The target was a DUF7768 domain-containing protein from Bacillota.

Target sequence: MMKRVYVCAPLGGNIEENLKKVKTYTAYALRCGTAPVVPHFYAECLDDNDPKDREIGLAAGMSLLWLCDEIWTFGDTVTDGMRAELKFCKNLNIRTRHITEKEIQNVLGGKTL

Starting nanobody, numbered sequentially along the chain: DVQLVESGGGLVQAGGSLRLSCAASGFIFSDSDLYWGRQAPGKGREWVSDIILIINITYYASSVKGRFTISRDNAKNTLYLQMNNLKPEDTALYYCVKQDALIGFKFRKVWGQGTQVTVSS

The predicted pose of the binder on its target:
């Protein structure tokens, strides 16, 4: 059974730019042979600028995080949402890894989707 | 009672250095994520630097990377920010922040009072 990996990366702030980066992180996880869980894409189905929709998306992502085997952090910043996800994983002893840009490039060979 | 007390600010010439301290009490320091933020006059709050213990990584805003160093001392319940090669653009109220989760997937932040850093040219 493939490992389920929660993608932990910035979304808030520059949402469009951050979603592009998340697509690259998702491709990395797929090429590593994992089943990535990427609630960031809910932002394409919800209005993340609406506080109600933001709460719905965060709650959905956190509900799925409990079912993941690992959490992988990406990017060179940490957001409030990421901080909460990492604390949740610490409390549940879910394995946590940070994936560097160099590691991504080594697997994707410069491909970015 | 959660308390965060910043110190070490002051007036310094450009190119100078300062070391900020954040003394923490009222919670288990070694289990808590704390970070540095700043607010320049007339501007919004800006995240500066973070230590994420579970992954053992420090983070820096691009504007301070290479010049600032975050550290912590669990025995003293203190978070530090070493600031080198200071620029007038670094002038701001610097504060440490503790983020707590609330019921309903919301966050609560506790800010310290802040310590003023003023960099003259």
């Amino acid at each position: 059974m493939m490992k389920r990996v929660y993608v932990c990366a910035p979304l808030g702030g520059n949402i469009e730019e951050n979603l592009k980066k998340v697509k690259t992180y998702t491709a990395y996880a797929l090429r590593c042979g994992t089943a990535p869980v990427v609630p960031h894409f809910y932002a394409e189905c919800l209005d993340d600028n609406d506080p109600k929709d933001r709460e719905i998306g965060l709650a959905a992502g956190m509900s799925l995080l409990w079912l993941c085997d690992e959490i992988w952090t990406f990017g060179d910043t940490v957001t409030d949402g990421m901080r909460a996800e990492l604390k949740f994983c610490k409390n549940l002893n879910i394995r946590t890894r940070h994936i560097t840009e160099k590691e991504i490039q080594n697997v994707l060979g410069g491909k970015t989707l | 009672d959660v308390q965060l007390v910043e110190s070490g600010g002051g007036l310094v010439q450009a190119g100078g250095s300062l070391r900020l301290s954040c003394a923490a009490s009222g919670f288990i320091f070694s289990d808590s994520d704390l970070y540095w933020g700043r607010q320049a006059p007339g501007k919004g709050r800006e995240w500066v630097s973070d230590i994420i213990l579970i992954i053992n990584i420090t983070y820096y805003a691009s504007s301070v990377k290479g010049r600032f160093t975050i550290s912590r001392d669990n025995a003293k319940n203190t978070l530090y920010l070493q600031m080198n090669n200071l620029k007038p653009e670094d002038t701001a109220l610097y504060y440490c922040v503790k983020q707590d989760a609330l019921i309903g997937f919301k966050f609560r932040k506790v800010w310290g009072q802040g310590t003023q850093v003023t960099v003259s040219s």

All structures and binding effects described here were predicted, not measured.

The D31T variant looked, in prediction, like neither a better nor a worse binder than the parent sequence, at this point the starting nanobody. In CDR1, Asp31 had only grazed target Lys90, whereas threonine made a backbone hydrogen bond to it. That bond brought no evident benefit, and the mutation was not kept.

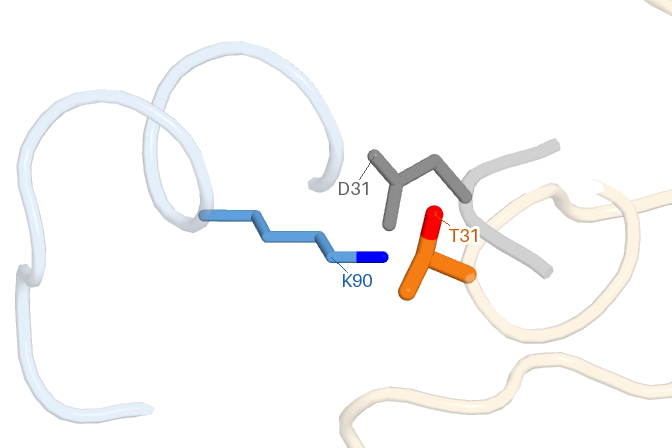
D31T beside target Lys90, with the old side chain gray, the new one orange and the target blue. Each close-up shows one of several predicted models, with close polar atoms joined by dashes; the text goes by what most predictions agree on, which may be fewer bonds.

The predicted affinity conferred by Q99P with K109D fell far below that of the parent sequence. In CDR3, Gln99 had hydrogen-bonded to target Arg83 and the backbone of target Asp80, while Lys109 formed a salt bridge with that aspartate. The mutant could not be placed reliably. Lost hydrogen bonds, backbone strain from proline and charge repulsion were all plausible causes.

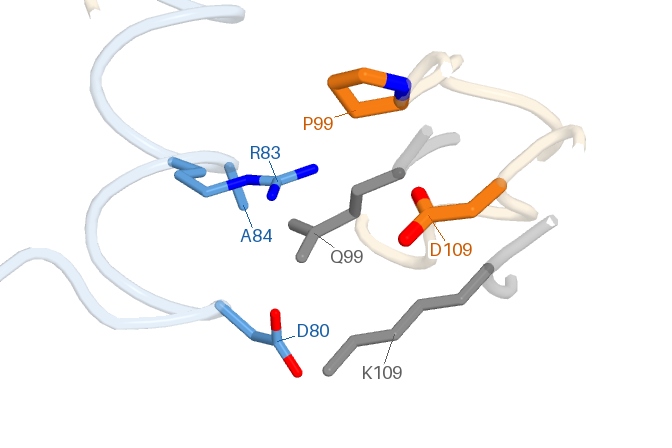
Q99P and K109D with target Asp80, Arg83 and Ala84.

S30T left the nanobody an about equally good binder in the model. Ser30 in CDR1 had scarcely reached target Lys90. Threonine formed a backbone hydrogen bond to it, and binder Asp31 gained one to target Lys87, but these apparently added little. The parent sequence stayed unchanged.

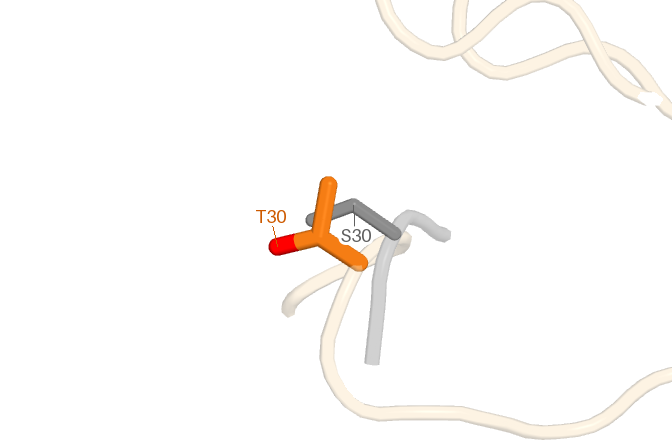
S30T, with no target residue near enough to draw.

The design combining D33I and I57L looked about level with the parent sequence in predicted binding. Asp33 in CDR1 had lacked a steady partner, while isoleucine lay against target Arg83 and Lys87. In CDR2, Leu57 met target His98 as isoleucine had. Binder Ser30, Asp31 and Ile55 also gained contacts, but framework Trp47 lost target Thr77. Neither mutation was retained.

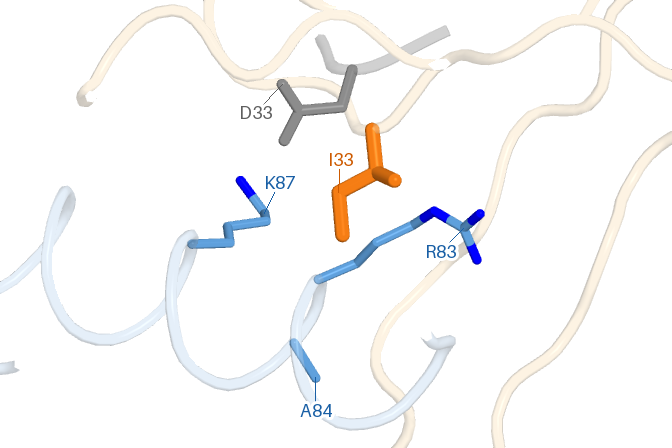
D33I with target Arg83, Ala84 and Lys87.

The computed affinity with Q99G trailed that of the parent sequence. Glycine removed the CDR3 side chain that had packed against and hydrogen-bonded to target Asp80 and Arg83. No dependable model of the complex emerged, but this single mutation suggested that the glutamine mattered in its own right.

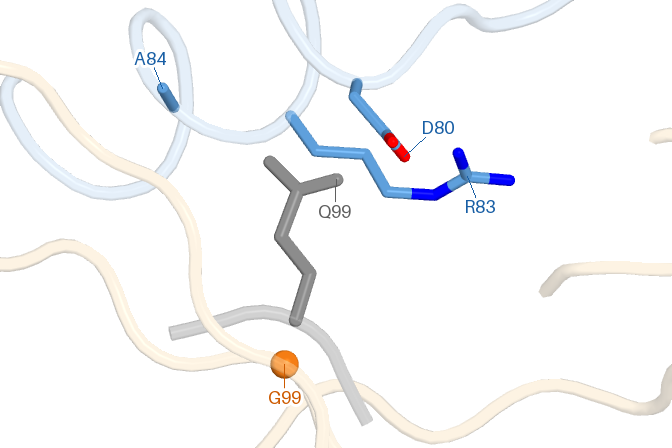
Q99G with target Asp80, Arg83 and Ala84.

D50S and Y59V together left the nanobody a far weaker predicted binder. In CDR2, Asp50 had touched target Val78 and formed a salt bridge with target Arg83, while Tyr59 covered the target loop of Asp76, Thr77 and Val78. The mutant's binding position was uncertain. Losing the charge, the broad ring or both could have been responsible.

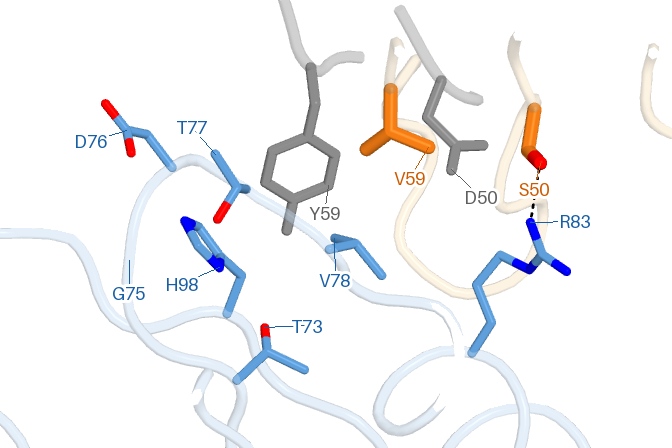
D50S and Y59V with target Thr73, Gly75, Asp76, Thr77, Val78, Arg83 and His98.

The F107I variant was predicted to be a better binder than the parent sequence. Phe107 in CDR3 had rested on target Asp80, Gly81 and Ala84. Isoleucine kept Asp80 and reached target Leu58, and binder Leu102 picked up Ala84. A branched aliphatic side chain seemed to suit this helical surface better than a flat ring. This design became the parent sequence.

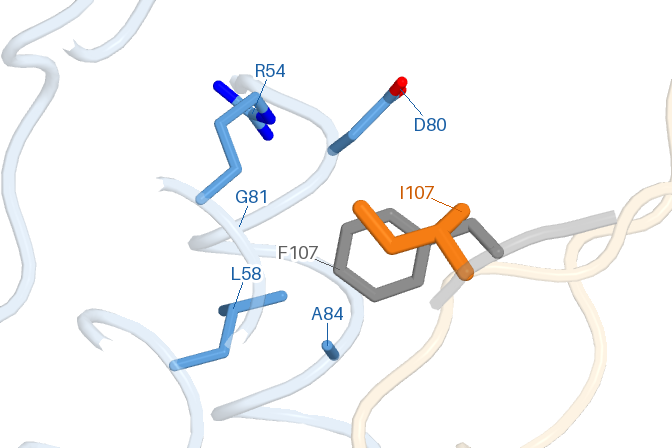
F107I with target Arg54, Leu58, Asp80, Gly81 and Ala84.

The modelled affinity conferred by I107V fell short of that of the new parent sequence. Valine still touched target Asp80 but no longer reached Leu58, and binder Ala101 lost target Lys87. Valine is also branched but is a carbon shorter, so reach probably mattered as well as shape. Ile107 stayed.

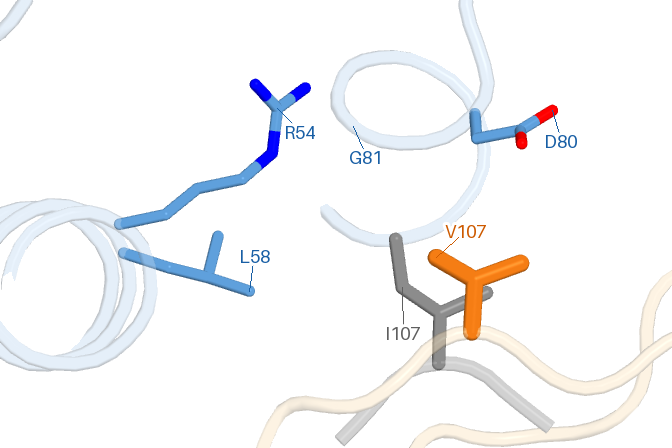
I107V with target Arg54, Leu58, Asp80 and Gly81.

Y59L made the nanobody a weaker binder in prediction. Leucine met target Asp76, Thr77 and Val78, just as tyrosine had. However, binder Trp47 and Asp50 both lost target Val78, and binder Gln99 lost its hydrogen bond to target Arg83. The tyrosine may therefore have helped to seat the surrounding interface.

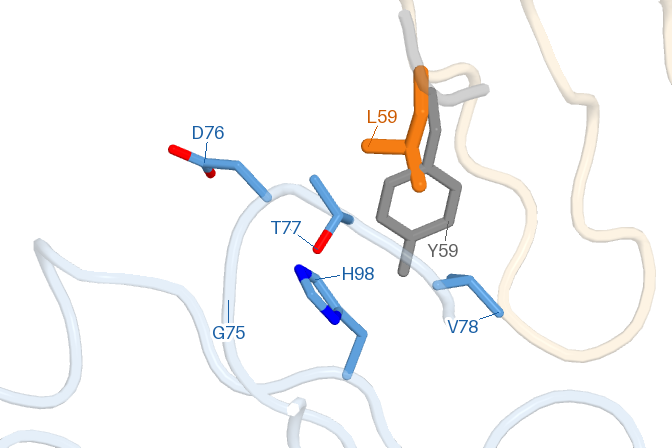
Y59L with target Gly75, Asp76, Thr77, Val78 and His98.

The design carrying D50R and Y59V looked like a far worse binder than the parent sequence in the model. It had no trustworthy bound arrangement. Arginine replaced the binder's acidic partner for target Arg83 with a like charge, and valine removed the ring from target Asp76, Thr77 and Val78. Both designs that altered Asp50 included Y59V, so the salt bridge's own contribution remained unresolved.

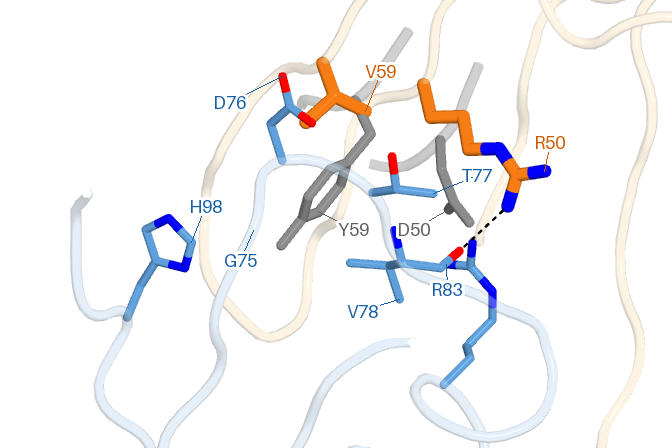
D50R and Y59V with target Gly75, Asp76, Thr77, Val78, Arg83 and His98.

The predicted affinity conferred by A101L exceeded that of the parent sequence. Ala101 in CDR3 had touched target Lys87, whereas leucine extended to target Met62, Ala84 and Phe88. Binder Phe105 gained Phe88 and binder Ile107 took over Ala84 from Leu102, although binder Ile55 lost target His98. Fuller burial of a hydrophobic patch probably explained the gain, and A101L was carried forward.

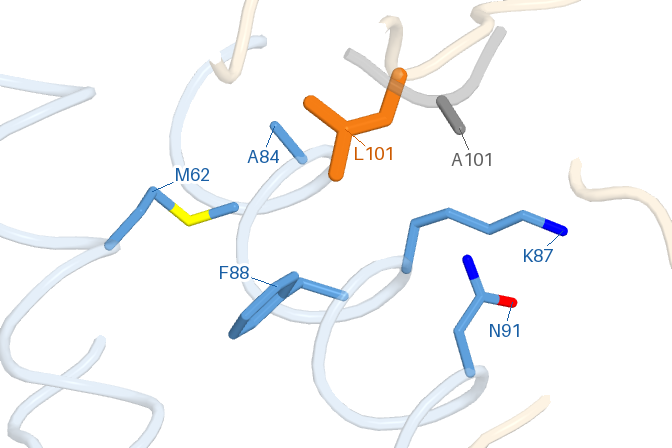
A101L with target Met62, Ala84, Lys87, Phe88 and Asn91.

S32A with I57V left the nanobody a stronger predicted binder. Ser32 in CDR1 had brushed target Lys90, and alanine had no consistent contact. In CDR2, Val57 preserved the packing against target His98. The benefit may have been indirect, since binder Asp31 gained a salt bridge with Lys90 and binder Ile55 regained His98. Neither mutation was tested alone, and both entered the parent sequence.

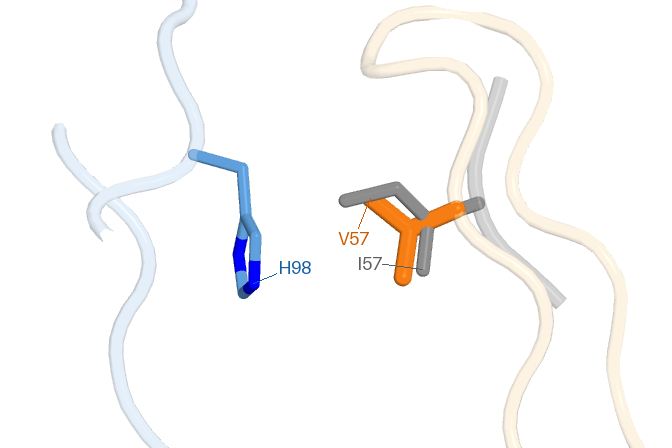
I57V with target His98.

The variant with D31T and D33G was modelled as a worse binder than the parent sequence. In CDR1, Thr31 kept the backbone hydrogen bond to target Lys87 but gave up the salt bridge with Lys90, and Gly33 lost the packing that Asp33 had by then made against target Arg83. Binder Gln99 also lost its bond to Arg83, and binder Leu101 lost target Met62. D31T had been neutral earlier, but before that salt bridge formed, so either mutation could have contributed.

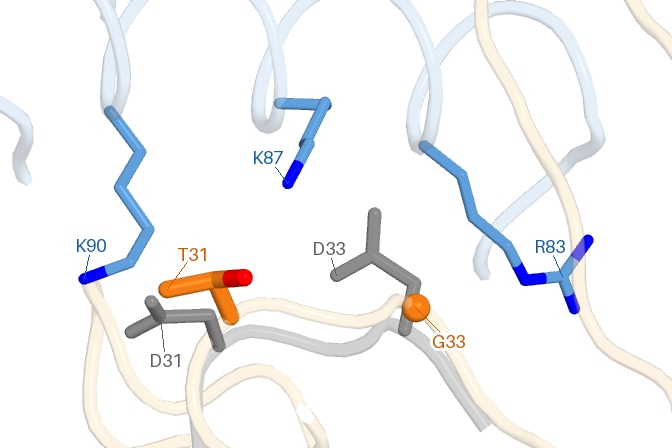
D31T and D33G with target Arg83, Lys87 and Lys90.

The expected affinity with T58K roughly equalled that of the parent sequence. Neither threonine nor lysine at this CDR2 position made lasting contact with the target, which probably explained why a longer, charged side chain was tolerated. Thr58 was retained.

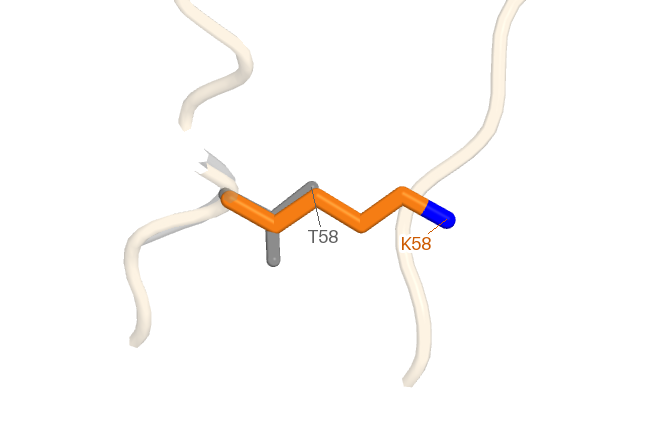
T58K, with no target residue close enough to show.

Y59H left the nanobody a much weaker binder by prediction. Histidine still lay against target Asp76, Thr77 and Val78, while binder Trp47 lost Val78, as it had with Y59L. The contacts did not explain the size of the drop, but a smaller, more polar ring appeared to be a poor substitute for tyrosine.

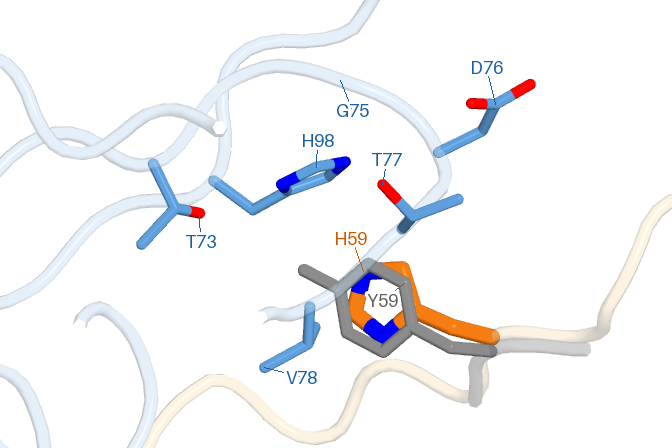
Y59H with target Thr73, Gly75, Asp76, Thr77, Val78 and His98.

The L101A variant looked like a worse binder than the parent sequence in prediction. Leucine had spanned target Met62, Ala84, Lys87 and Phe88, whereas alanine only skimmed Lys87. Binder Phe105 lost Phe88, and binder Ile107 yielded Ala84 to Leu102. This reversal supported the inference that the patch needed hydrophobic bulk, and Leu101 stayed.

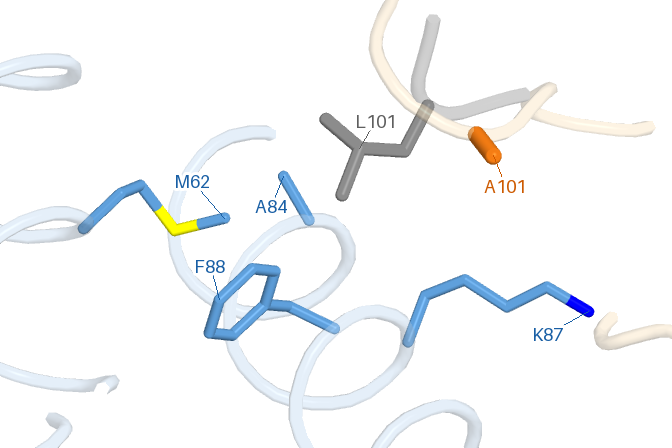
L101A with target Met62, Ala84, Lys87 and Phe88.

The best design overall carried S32A, I57V, A101L and F107I. It was predicted to bind far better than the starting nanobody, with moderate confidence in the modelled interface.

Final sequence: DVQLVESGGGLVQAGGSLRLSCAASGFIFSDADLYWGRQAPGKGREWVSDIILIINVTYYASSVKGRFTISRDNAKNTLYLQMNNLKPEDTALYYCVKQDLLIGFKIRKVWGQGTQVTVSS

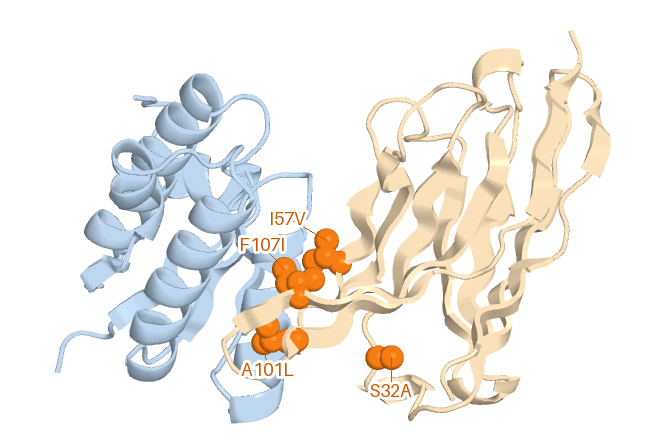
The whole final complex, with the target pale blue, the binder pale orange and the side chains that differ from the start as orange spheres.

Against this target, the predictions favored a CDR3 that covered the hydrophobic helical surface. That meant leucine at binder position 101 against target Met62, Ala84 and Phe88, and isoleucine at 107 reaching target Leu58, with binder Phe105 alongside. Alanine at 101 and either valine or phenylalanine at 107 fared worse. On the target loop from Asp76 to Val78, the predictions favored binder Tyr59 beside Trp47, and neither leucine nor histidine could replace the tyrosine despite touching the same residues.

The favored designs also gave the target's charges polar partners: binder Gln99 for Asp80 and Arg83, binder Lys109 for Asp80, binder Asp50 for Arg83 and binder Asp31 for Lys90. Only the glutamine's value was shown by a single mutation. Binder Ala32 and Val57 were favored as a pair, while Ile54 and Ile55, never varied, packed around target Thr96. S30T and T58K offered no clear gain. The changes to avoid, by prediction, were shrinking binder Leu101 or Ile107, replacing Tyr59 or Gln99 and, less certainly, disturbing the salt bridges.